Interviewer: What surface does the binder cover on this target, an ankyrin repeat domain-containing protein from Bacillota?

The target sequence is: MINERKMAKELLNAVWNKETERIEELLDFGADPNWIFNGYPILLHAVYTRNVDAVLAFLEAGAYHTEEALGFALENGIGEVVAALAPKGIVPKKKEVEPVFGSFPSRYSPLDYHPKVIRS

The starting minibinder, 88 residues long, is: ESPEELERRLLREILEKLDQAFAPITEEFFKTGISAKAVSREQMRAIFAILKDRAKDLPLSPESRRIISDKIDRKIEEFFEKLEKRDQ

A model of the two together, with the target as the first chain:
């Protein structure tokens, strides 16, 4: 648990600072590519930063929120992420429930407090 | 803001989002050399249908909705025409 908390903090920081090599190291070291932070999968945090290399690193590591990521990128005009995801056969998931992600089995990180709304 | 002014603003914002999405997609396909065959017209329509779904509750006239749909269809065809010419 303590190691997971440190790893989760470092992963989130690396995503927001666009540190792609560090993201890859943390994923190789066992960080969960499907962790949810502040109510959003870490993959969507990476999409928000427009870091395509990070998005691809998460996909390689087994991130599965791909339909949500594509829909989020479209809604926010992040075309470079759309261009990275669309060739993989991904179809965007329509928004049905505001603003909850995690229709898959949720893998909440030890830092998550289940925030209700994140700025769109 | 009048209902007509609101509708014009919303339409402008949606059309801008479409432009924002299409240009980087085309640029990435050219930059990386990804084949035009990597995506289909049906897939691209599904991708942009999300914007229409998000707009379904907005106060948009049928004419504004037709303008959005027509732009999506035109941009998809332009995208494939550019890439298919590149791939020839």
């Amino acid at each position: 648990m303590i190691n997971e908390r440190k790893m989760a903090k470092e992963l989130l920081n690396a995503v927001w600072n666009k540190e792609t090599e560090r993201i890859e190291e943390l994923l190789d070291f066992g960080a969960d590519p499907n962790w949810i932070f502040n109510g959003y999968p870490i993959l969507l945090h990476a999409v928000y930063t427009r870091n395509v290399d990070a998005v691809l690193a998460f996909l390689e590591a087994g991130a599965y929120h791909t339909e949500e990521a594509l829909g989020f990128a479209l809604e926010n005009g992040i075309g470079e992420v759309v261009a990275a995801l669309a060739p993989k056969g991904i179809v965007p998931k329509k928004k049905e429930v505001e603003p909850v992600f995690g229709s898959f089995p949720s893998r909440y990180s030890p830092l998550d407090y289940h925030p209700k709304v994140i700025r769109s | 803001e009048s209902p007509e002014e609101l509708e014009r603003r919303l339409l402008r914002e949606i059309l801008e989002k479409l432009d924002q999405a299409f240009a980087p997609i085309t640029e990435e396909f050219f930059k990386t050399g990804i084949s035009a065959k990597a995506v289909s017209r049906e897939q691209m329509r599904a991708i942009f249908a999300i914007l229409k779904d998000r707009a379904k509750d907005l106060p948009l006239s049928p004419e504004s909705r037709r303008i959005i749909s027509d732009k999506i269809d035109r941009k998809i065809e332009e995208f494939f025409e550019k890439l298919e010419k590149r791939d020839q």

Designer: It covers a largely hydrophobic patch of helices and adjoining loops, running roughly from target L70 to V97, with charged residues among them. These structures and binding effects are model predictions, so experiments might show something different.

Interviewer: What does Q43T, in the binder's second helix, do?

Designer: Predicted affinity is much lower. Q43 hydrogen-bonds to the backbone of target A86 and I90, while the threonine variant has no reliable bound pose. Threonine can form hydrogen bonds too, but probably cannot reach that far.

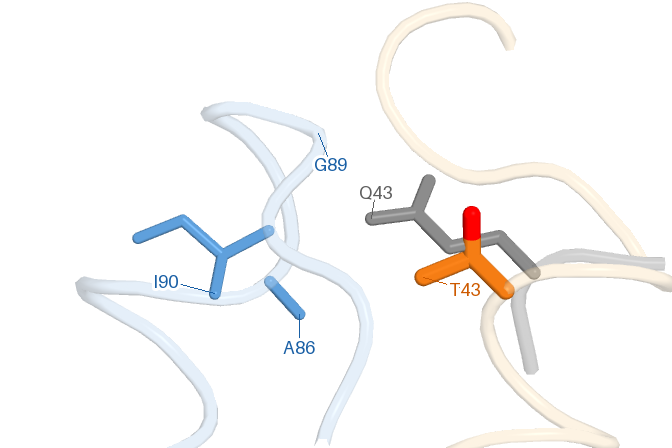
Q43T is shown with the old side chain in gray, the new one in orange, and target A86, G89 and I90 in blue. The close-ups each come from a single predicted structure, whose polar contacts are dashed; the description keeps to bonds found in a majority of the models.

Interviewer: And E28D, in the first helix?

Designer: It lowers predicted affinity sharply. E28 rests against target A83, and with aspartate the binder's placement becomes uncertain. Since the charge is unchanged, glutamate's extra methylene seems to matter.

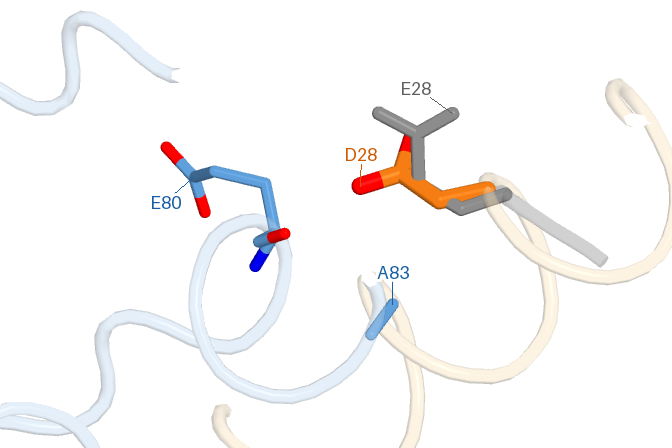
E28D is overlaid on the baseline pose beside target E80 and A83.

Interviewer: How does A38V fare, in the loop between those helices?

Designer: This variant has lower predicted affinity. A38 only grazes target P87, and no dependable pose emerges with valine. There may be too little room for a branched side chain.

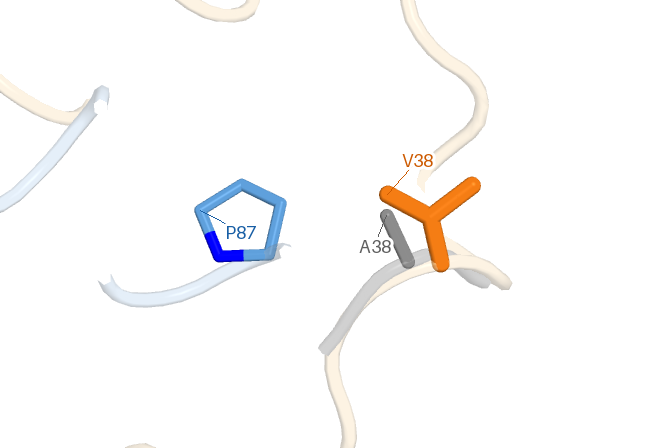
A38V is superimposed on the baseline pose near target P87.

Interviewer: What about A46T, in the second helix?

Designer: Predicted affinity comes out lower. A46 lightly brushes target V91 and P92, whereas the variant cannot be placed with confidence. A hydroxyl may be poorly suited to those nonpolar neighbours.

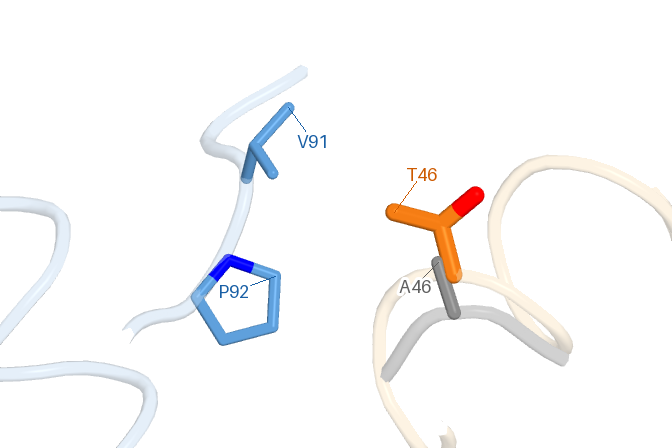
A46T appears with target V91 and P92.

Interviewer: Back at binder position 43, what happens with Q43M?

Designer: Predicted affinity is far lower, and the binding arrangement is unresolved. Methionine has about glutamine's length but lacks the amide that bonds to the target backbone, which suggests that reach alone is insufficient.

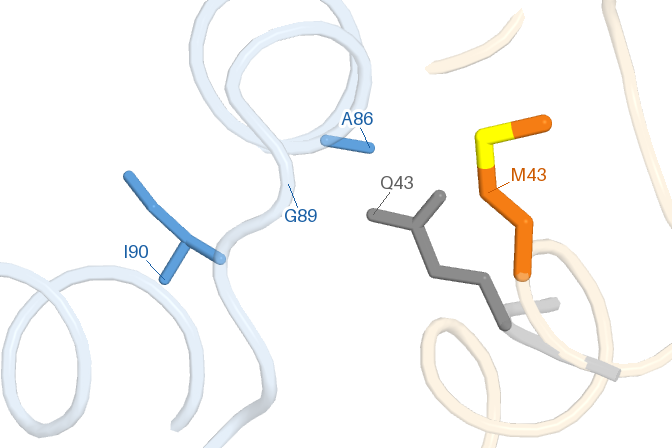
Q43M is laid onto the baseline pose with target A86, G89 and I90.

Interviewer: And the loop mutation V39F?

Designer: It gives lower predicted affinity. V39 sits against target A86, and phenylalanine leaves the pose in doubt. The ring is hydrophobic too, but perhaps too bulky for this spot.

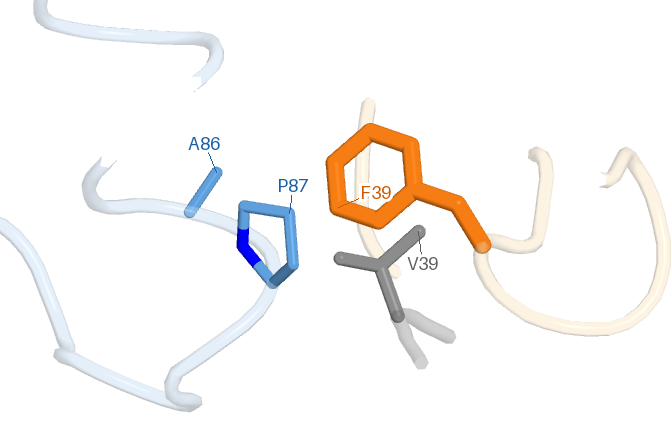
V39F is drawn beside target A86 and P87.

Interviewer: How does Q43I compare with the baseline?

Designer: Its predicted affinity is much lower, with no trustworthy pose. Isoleucine cannot replace the hydrogen bonds to target A86 and I90, and may leave their backbone groups without a partner.

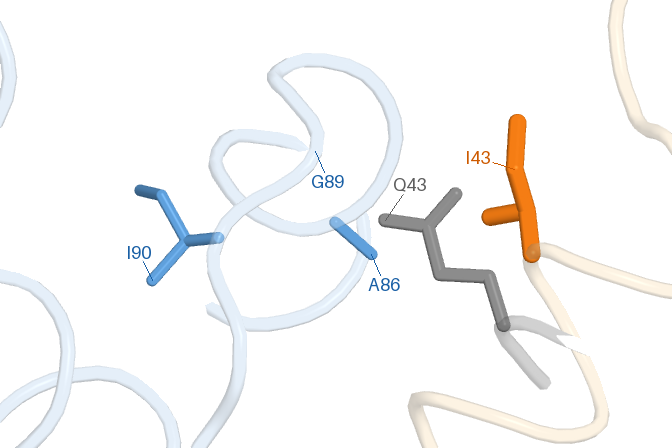
Q43I appears alongside target A86, G89 and I90.

Interviewer: And Q43V?

Designer: Again predicted affinity is far lower, and the placement is unsettled. Valine, isoleucine, methionine and threonine differ in size and polarity, so the likely common cause is losing glutamine's bonds to the target backbone. The starting design remains the baseline.

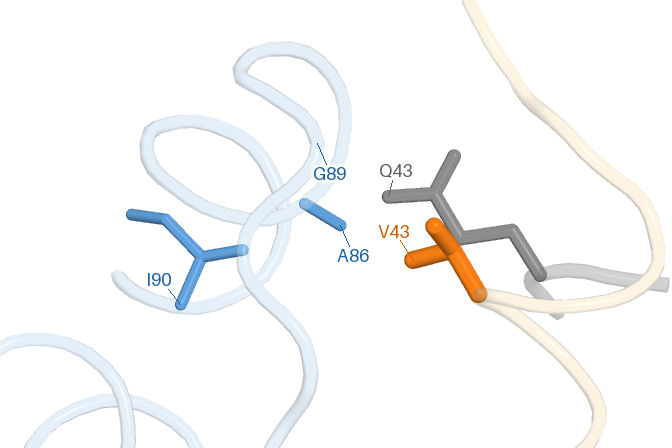
Q43V is shown with target A86, G89 and I90.

Interviewer: What does A21L do in the first helix?

Designer: Predicted affinity is much higher, and this variant becomes the baseline. A21 hardly reaches target G79, whereas leucine packs against target G77. Glycine has no side chain, so a longer hydrophobic residue can plausibly lie close against the backbone there. Elsewhere, binder P24 gains contact with target E80, and binder D53 forms a salt bridge with target K94, so the benefit may extend across the interface.

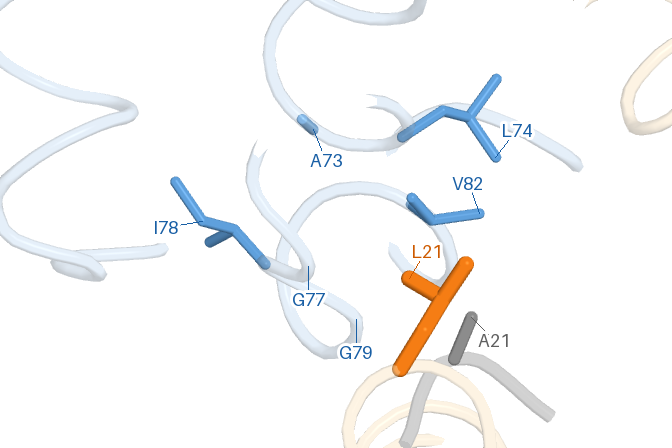
A21L is drawn among target A73, L74, G77, I78, G79 and V82.

Interviewer: And T32K, toward the end of that helix?

Designer: Predicted affinity is higher, so the mutation joins A21L in the baseline. T32 has no consistent target contact, while lysine just reaches the target's own D53. Attraction between opposite charges could help, though so faint a contact leaves the explanation tentative.

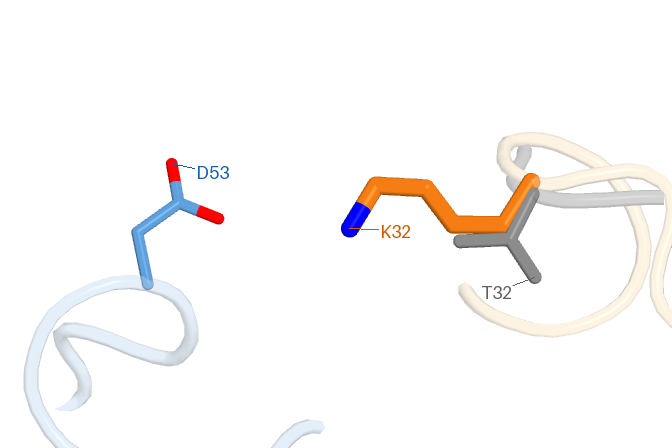
T32K appears with target D53.

Interviewer: What comes of K17V, earlier in the same helix?

Designer: The result is lower predicted affinity. K17, which hydrogen-bonds to the backbone of target E75 in the starting design, lies against target F101 in this baseline. Valine only skims target L74, E75 and G77, and is probably too short to compensate.

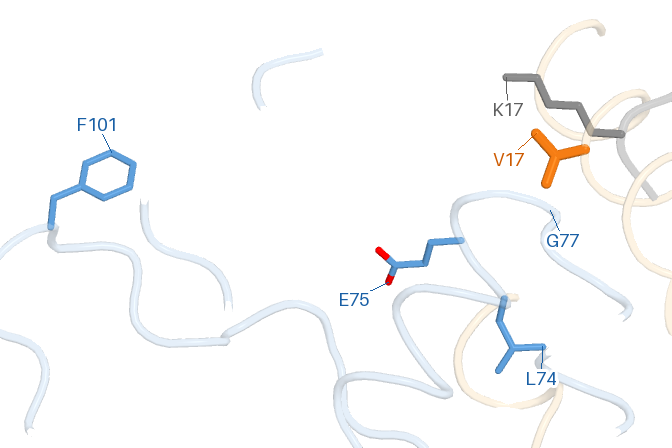
K17V is shown with target L74, E75, G77 and F101.

Interviewer: How about I25T, also in the first helix?

Designer: Predicted affinity ends up far lower. Threonine keeps isoleucine's contacts with target G79, V82 and A83, and even adds a hydrogen bond to the G79 backbone, while binder K17 loses contact with target F101. The new bond apparently cannot offset putting a smaller, more polar side chain on a hydrophobic surface.

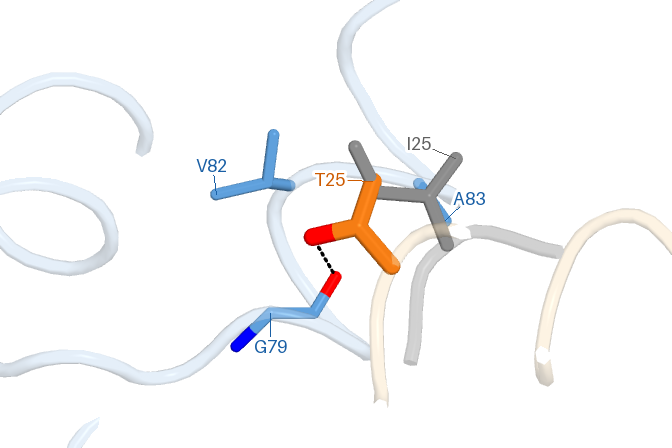
I25T is drawn with target G79, V82 and A83.

Interviewer: And I47V, in the second helix?

Designer: That lowers predicted affinity. I47 nestles against target L70, L74, A86 and P92, but valine retains only L74 and P92. Binder E28 also loses its contact with target E80. Removing one carbon seems to leave this hydrophobic site underfilled.

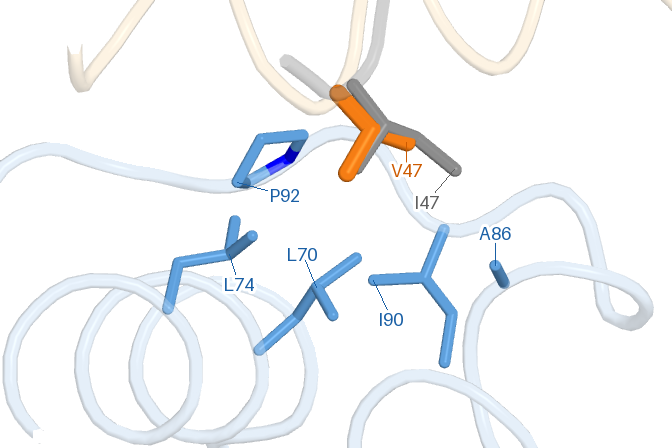
I47V appears among target L70, L74, A86, I90 and P92.

Interviewer: What is the effect of P24T, in the first helix?

Designer: The variant has higher predicted affinity and becomes the baseline. Both residues contact target G79 and E80, and binder K17 loses its contact with target F101, so the contacts don't explain the gain. One possibility is that replacing proline restores a backbone hydrogen-bond donor and relaxes the helix.

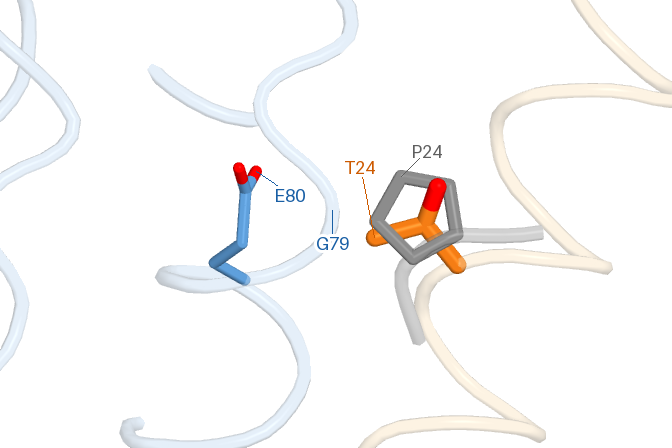
P24T is shown beside target G79 and E80.

Interviewer: And A46V, in the second helix?

Designer: Predicted affinity is essentially unchanged, so the baseline keeps alanine. A46 has only a glancing contact with target P92. Valine packs against target V91, and binder I50 gains contact with target L74, without a clear net benefit. The contrast with similarly shaped threonine hints that polarity matters here, although the baselines differ.

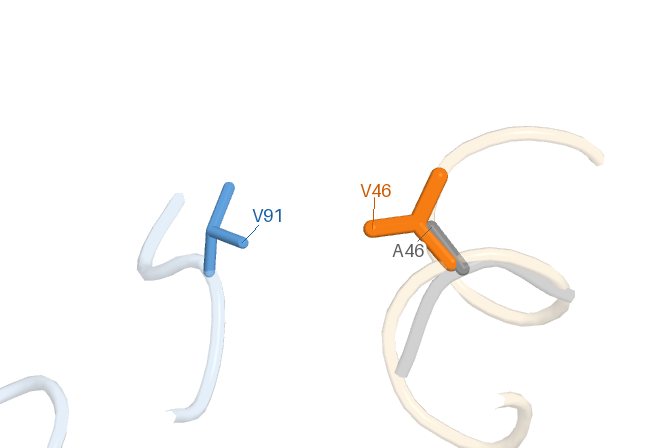
A46V is drawn next to target V91.

Interviewer: What about I47K, beside it?

Designer: Predicted affinity is much lower. Isoleucine's fit against target L70, L74, A86 and P92 gives way to an uncertain pose. Burying lysine's charge among those nonpolar residues is probably costly.

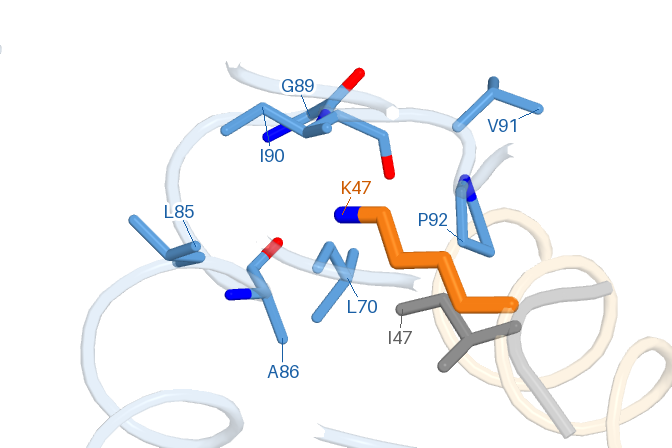
I47K is overlaid on the baseline pose with target L70, L85, A86, G89, I90, V91 and P92.

Interviewer: Which design ranks best overall?

Designer: The one carrying A21L, P24T and T32K, which has much higher predicted affinity than the start and a confidently modelled interface.

Its sequence is: ESPEELERRLLREILEKLDQLFATITEEFFKKGISAKAVSREQMRAIFAILKDRAKDLPLSPESRRIISDKIDRKIEEFFEKLEKRDQ

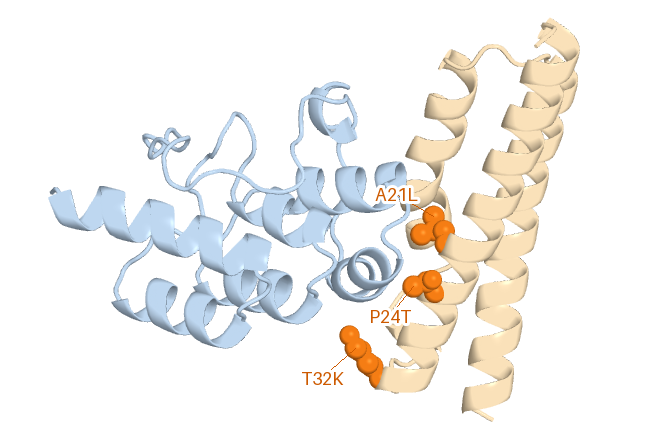
The whole final complex has the target in pale blue and the binder in pale orange, with the side chains changed by A21L, P24T and T32K as orange spheres.

Interviewer: So what does this target want from a binder?

Designer: The predictions favor hydrophobic side chains of well-matched size: binder L21 against target G77, I25 against G79 and V82, and I47 among L70, L74, A86 and P92. They prefer the compact A38 and V39 in the binder's loop, near target P87. They also favor glutamine at binder position 43, probably for the backbone hydrogen bonds seen at the start, along with glutamate at 28, threonine over proline at 24, and lysine at 17 and 32.

Binder F29, F48, I50 and L51 add packing, while D53 and R54 form salt bridges with target K94 and E75 respectively, though no variant tests these positions.

The changes to avoid, by these predictions, are polarity at binder position 25, charge or a shorter side chain at 47, extra bulk at 38 or 39, shortening 17 or 28, and losing the amide at 43. Position 46 appears best kept small and nonpolar.